# Side-chain chemistry of a minibinder against a Nocardia HNH endonuclease

The site on this Nocardia HNH endonuclease mixes aliphatic, polar and charged side chains across helices and loops. A binder must therefore cover nonpolar surface while compensating the polar groups it strips of water.

Target sequence: MSTDRDRVAEVLSRIDAANARIERTGELGEQVGGGRAPSRSATFKCASADLHIATQARNQLLIDMVGDAESVPAELAAQLRMTGRHAASVLQIARTGTEQLQRHTFGFITTK

Starting 78-residue minibinder: QYYYYQFIMRLFRILREIMGSGNNKYAEQNMEFLEEIEADFEEKMKKADGSEAKKVMKKFIKNLIQLMKLAEDEAEDD

All structures and changes in binding were computed, and none was measured experimentally. Each mutant was made from the working design, the best so far, and its mutations were carried forward only where stated.

## K25I+N63Y

Introducing K25I+N63Y was predicted to lower binding sharply. In the binder's loop, K25 had hydrogen-bonded to target N19 and lain against I22, L28 and L51; the shorter isoleucine reached only the last two. On helix 3, Y63 touched target L101 but lost the hydrogen bond to T98. Either polar loss may have contributed.

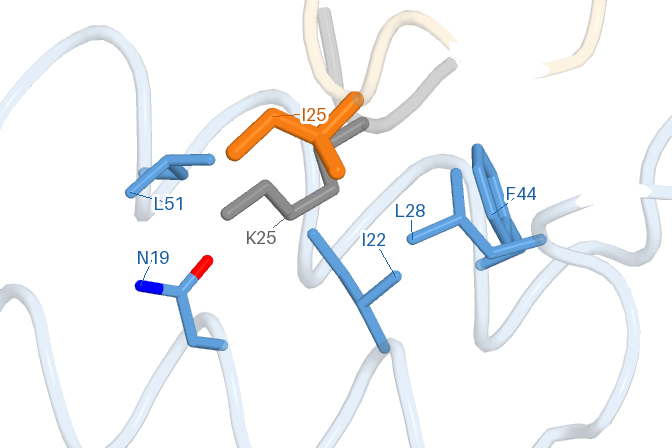
K25I near target N19, I22, L28 and L51, with the old side chain gray, the new one orange and target residues blue. Dashes in these pictures mark polar contacts in a single prediction; the description keeps to bonds found in a majority of the models.

## S21R+E35R

The computed outcome of S21R+E35R was no real change in binding. Binder S21 had only grazed target Q31, while E35 and both new arginines lacked a stable partner, suggesting that the mutations were peripheral.

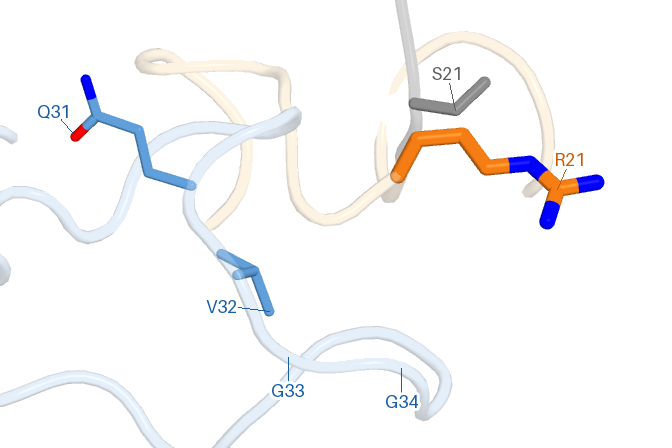
S21R beside target Q31, V32, G33 and G34.

## M31L+N63S+Q66E

For M31L+N63S+Q66E, predicted binding improved, and the mutant became the working design. On helix 2, L31 met target R36 and A37, where methionine had made no lasting contact. On helix 3, S63 hydrogen-bonded to target Q100 as well as T98, and E66 exchanged a bond to target T96 for bonds to T98, including its backbone. Carboxylates accept such bonds well, but no mutation could be credited separately.

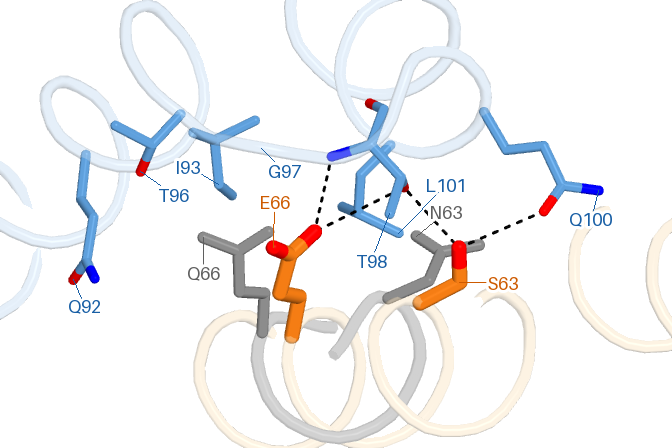
Q66E and N63S around target T96, G97, T98 and Q100.

## G20I

The modelled G20I complex bound more tightly than the working design, and the mutation was kept. Glycine on helix 1 had only brushed the target, whereas isoleucine rested against target loop residues G35, R36 and A37. Added nonpolar contact probably helped, although binder N23 also gained hydrogen bonds to target R40 and the E30 backbone.

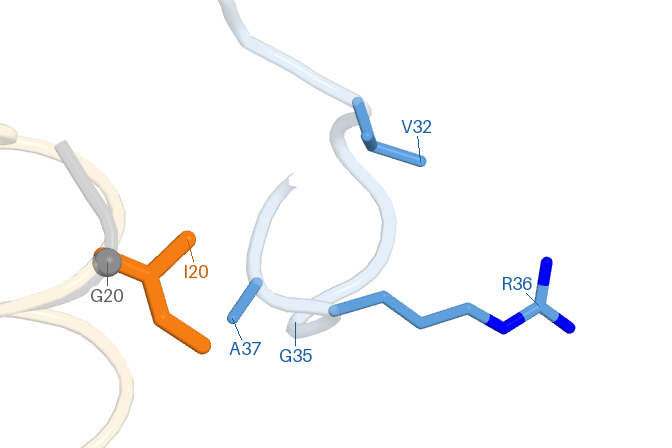
G20I beside target V32, G35, R36 and A37.

## N23H+N30W

When the binder took on N23H+N30W, the result was a large predicted loss of binding. Loop residue N23 had hydrogen-bonded to target R40 and the backbone of L28 and E30; histidine retained none of this. On helix 2, W30 still touched target H104 but without the hydrogen bond. Compact amides may have fitted these partners better than rings.

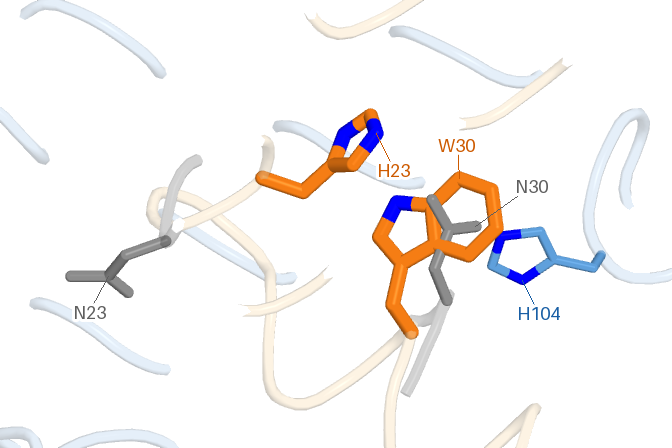
N23H and N30W with target H104, the old binder superimposed on the new pose.

## I20T+Q29L+D73M

Introducing I20T+Q29L+D73M into the binder greatly lowered its predicted affinity. T20 lost contact with target A37, and L29 could not preserve glutamine's hydrogen bond to target S48. M73 stayed against target R85 and H86 but gave up the R85 salt bridge and S89 hydrogen bond. Nonpolar contact apparently did not make up for these losses.

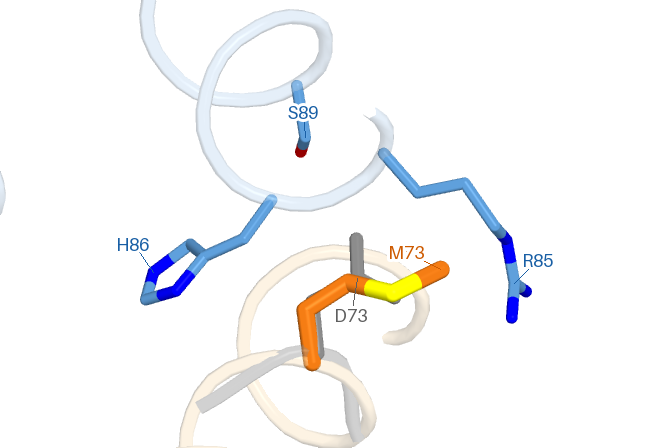
D73M beside target R85, H86 and S89.

## Q29L+L70E

Q29L+L70E was predicted to weaken binding severely. The mutant could not be placed reliably on the target, so its contacts were unknown. L70 on helix 3 had lain against target I93, where burying a carboxylate would plausibly be costly, but the Q29 amide was removed too.

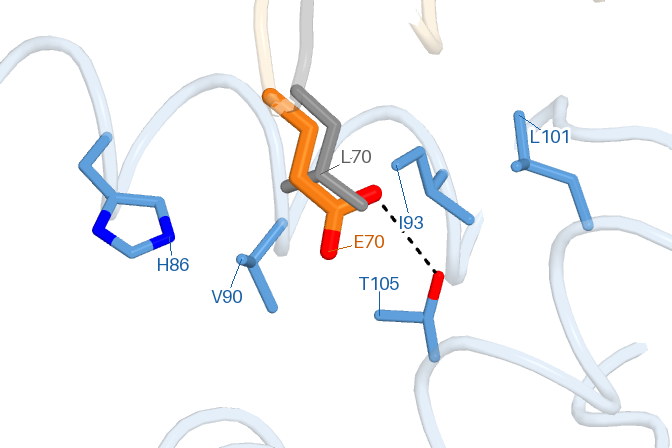
L70E with target H86, V90, I93 and L101.

## Y26H+E72K

The outcome of Y26H+E72K was a predicted gain in binding, and both mutations entered the working design. Y26 on helix 2 had by then only skimmed target T55; the smaller histidine settled against L51 and T55, perhaps fitting better. K72 lost glutamate's marginal contact with target R85, and its contribution remained unresolved.

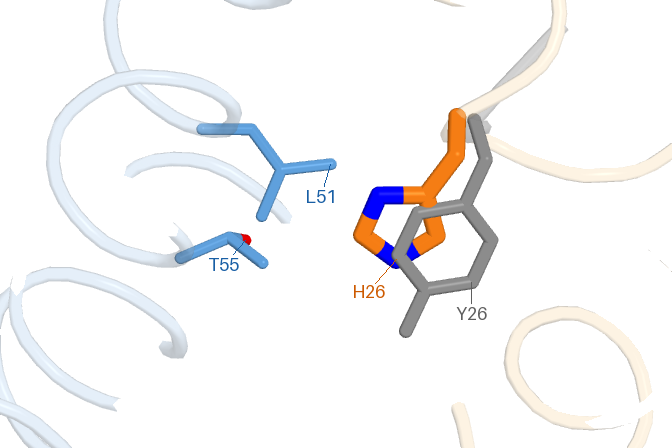
Y26H beside target L51 and T55.

## N23T+K25L+K69Y

With N23T+K25L+K69Y, computed binding deteriorated. L25 preserved lysine's contacts with target N19, I22 and L28. However, T23 lost a hydrogen bond to the target G29 backbone, and Y69 on helix 3 lost one to target Q92, offering a more visible explanation.

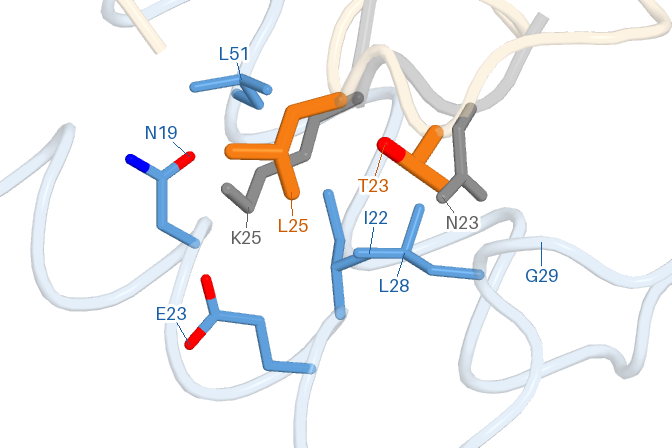
K25L and N23T near target N19, I22, L28 and G29.

## I20E+H26F+I37L

The I20E+H26F+I37L complex was predicted to bind less tightly than the working design. E20 traded nonpolar contact for a salt bridge to target R36 and a backbone hydrogen bond with A37. F26 lost target T55, while L37 still met target Q100. The new ion pair may not have repaid the lost packing.

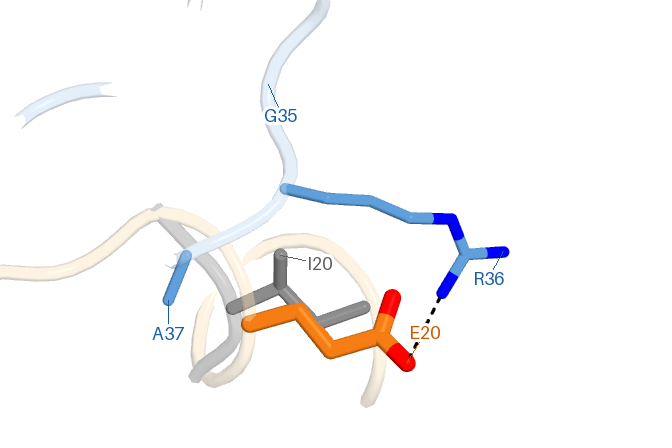
I20E beside target G35, R36 and A37.

## N23Y+N30L+F33L

Taking on N23Y+N30L+F33L cost the binder heavily in predicted binding. Y23 and L30 remained against target G29 and H104, respectively, but without the asparagines' hydrogen bonds, again suggesting that the amides mattered. L33 kept phenylalanine's target partners, Q100, L101 and H104, though with a smaller side chain.

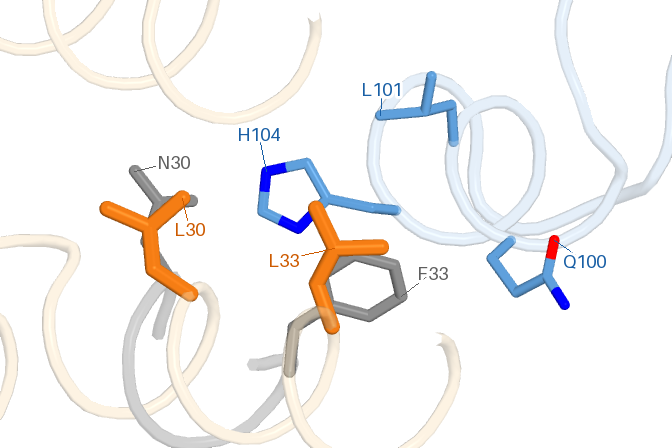
F33L and N30L near target Q100, L101 and H104.

## I20F+E28Y+K62H

Introducing I20F+E28Y+K62H markedly reduced computed affinity. F20 touched target V32 instead of R36 and A37. On helix 3, H62 lost lysine's hydrogen bond to the target T96 backbone and its contact with T98. Y28 on helix 2 added target P38, R40 and K45, but this broader contact did not rescue the combination.

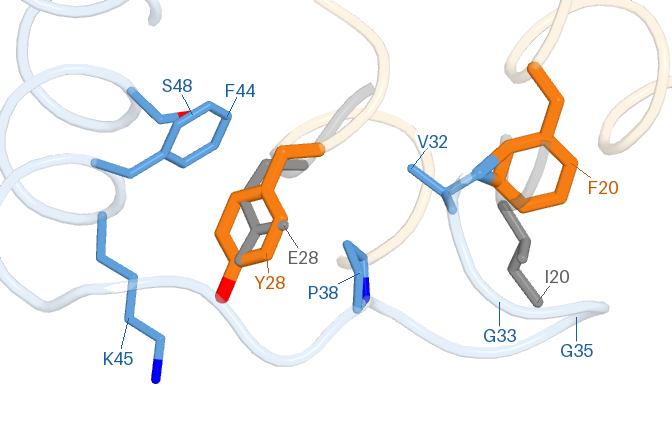
E28Y and I20F near target V32, P38, F44, K45 and S48.

## N24L+I37T+K62H

N24L+I37T+K62H was predicted to lower binding steeply. Binder position 24 stayed marginal, T37 largely withdrew from target Q100, and H62 again lost target T96 and T98. Histidine probably lacked lysine's reach, although K62H was never tested alone.

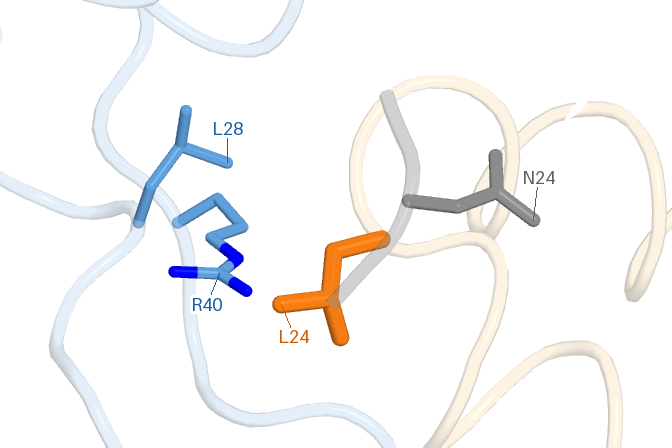
N24L near target L28 and R40.

## M9E+K69E

The modelled outcome of M9E+K69E was a loss of binding. Position 9 on helix 1 had no stable target contact before or after, whereas E69 lost lysine's hydrogen bond to target Q92. Removing that donor was the simplest explanation, though an indirect effect of M9E remained possible.

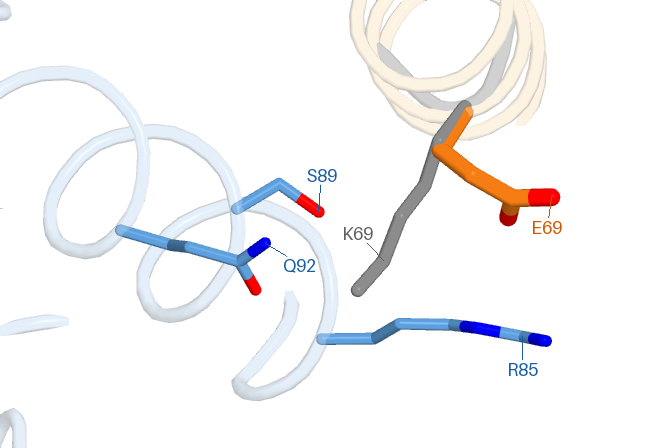
K69E near target R85, S89 and Q92.

## S21L+K69Q+L70T

For S21L+K69Q+L70T, predicted binding deteriorated sharply. L21 lost the backbone-mediated hydrogen bond to target Q31, and Q69 did not maintain the bond to target Q92. T70 still touched target I93, but a small polar residue presumably covered it less well than leucine.

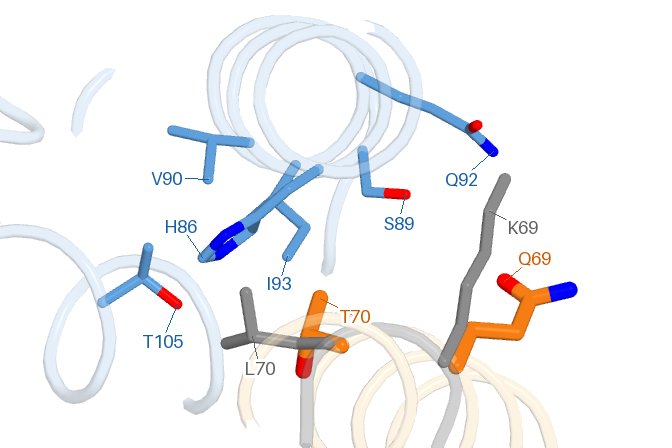
L70T and K69Q near target V90, Q92 and I93.

## Q29A+D73A+D77S

The modelled Q29A+D73A+D77S complex bound less tightly than the working design. A29 kept target H52 but lost S48. On helix 3, A73 lost the hydrogen bond to target S89, and S77 retained a bond to target H86 but not to the T83 backbone. Removing carboxylates near target R85 may also have weakened electrostatic attraction.

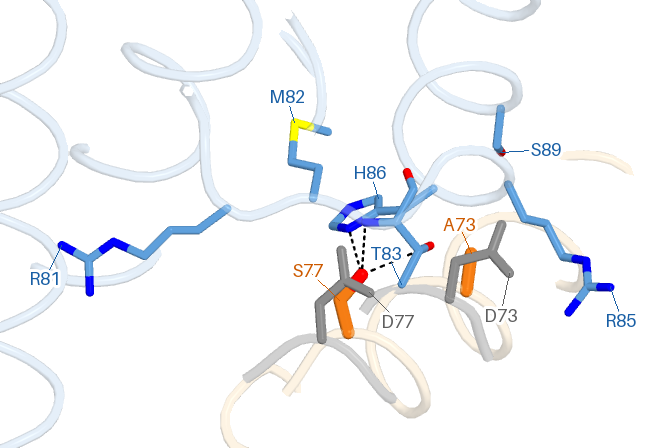
D77S and D73A near target T83, R85, H86 and S89.

## I20H+K25Q+K59H

When the binder acquired I20H+K25Q+K59H, the predicted result was weaker binding. H20 left target R36 and A37, and Q25 kept target L28 but lost N19 and I22. Closer contact between binder H59 and target T98 apparently did not compensate.

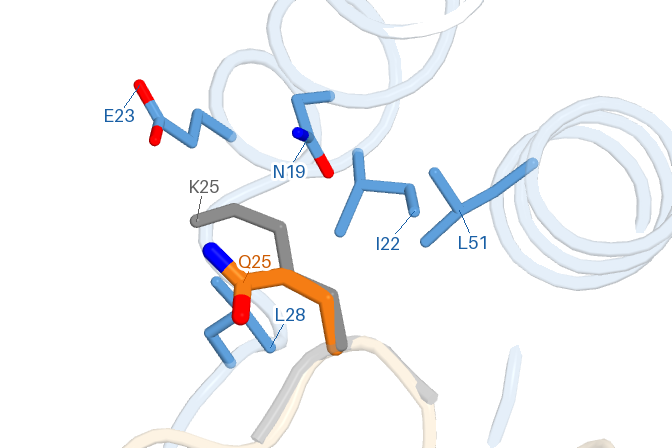
K25Q near target N19, I22, L28 and L51.

## I20T+K62Y+D77T

Introducing I20T+K62Y+D77T lowered the binder's expected affinity. T20 again lost target A37. Y62 hydrogen-bonded to target T96 but left T98, and T77 only grazed target T83 and H86, to which aspartate had hydrogen-bonded. Any of these losses could have contributed.

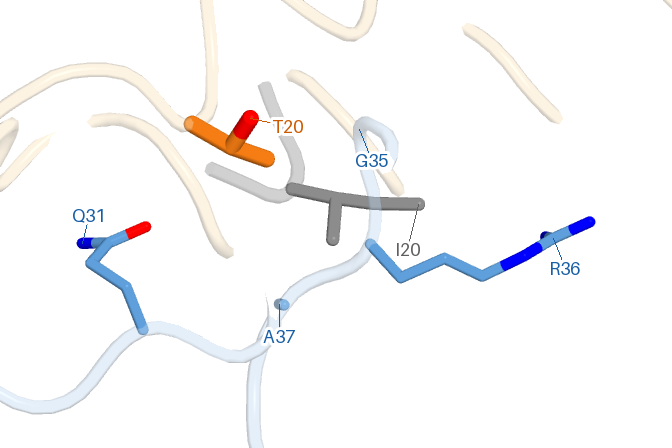
I20T beside target Q31, G35, R36 and A37.

## G20I+Y26H+M31L+N63S+Q66E+E72K

The best design overall combined these mutations. It had a confidently modelled interface and was predicted to bind far better than the starting design.

Final sequence: QYYYYQFIMRLFRILREIMISGNNKHAEQNLEFLEEIEADFEEKMKKADGSEAKKVMKKFIKSLIELMKLAKDEAEDD

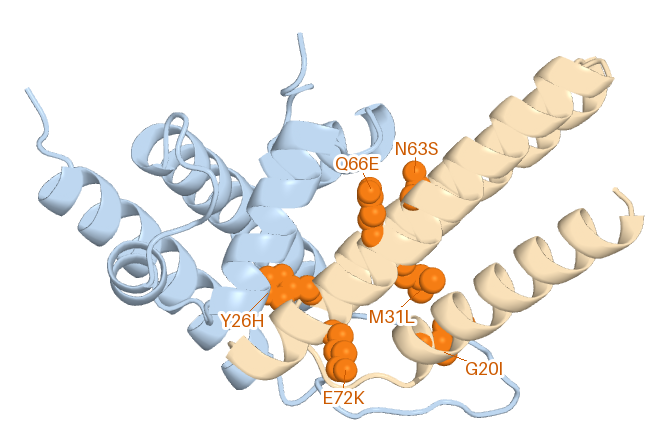
The final complex, with the target pale blue, the binder pale orange and side chains that differ from the start as orange spheres.

The predictions favored aliphatic side chains at binder I20, against target R36 and A37, and L70, against target I93. Binder H26 lay against target L51 and T55, while F33 and L67 covered target L101. L31, S63 and E66 were favored as a group. Only G20I was tested alone, so the other preferences remain inferences.

Around these contacts, the predictions favored well-matched polar groups: small amides at binder 23 and 30 for the target G29 backbone and H104, lysines at 62 and 69 for the target T96 backbone and Q92, and aspartates at 73 and 77 for the target patch of T83, R85, H86 and S89. Retaining binder K25 and Q29 also appeared preferable. The predictions disfavored combinations that put polar or aromatic residues at position 20, placed polar residues at 70, or exchanged established hydrogen bonds for hydrophobic bulk.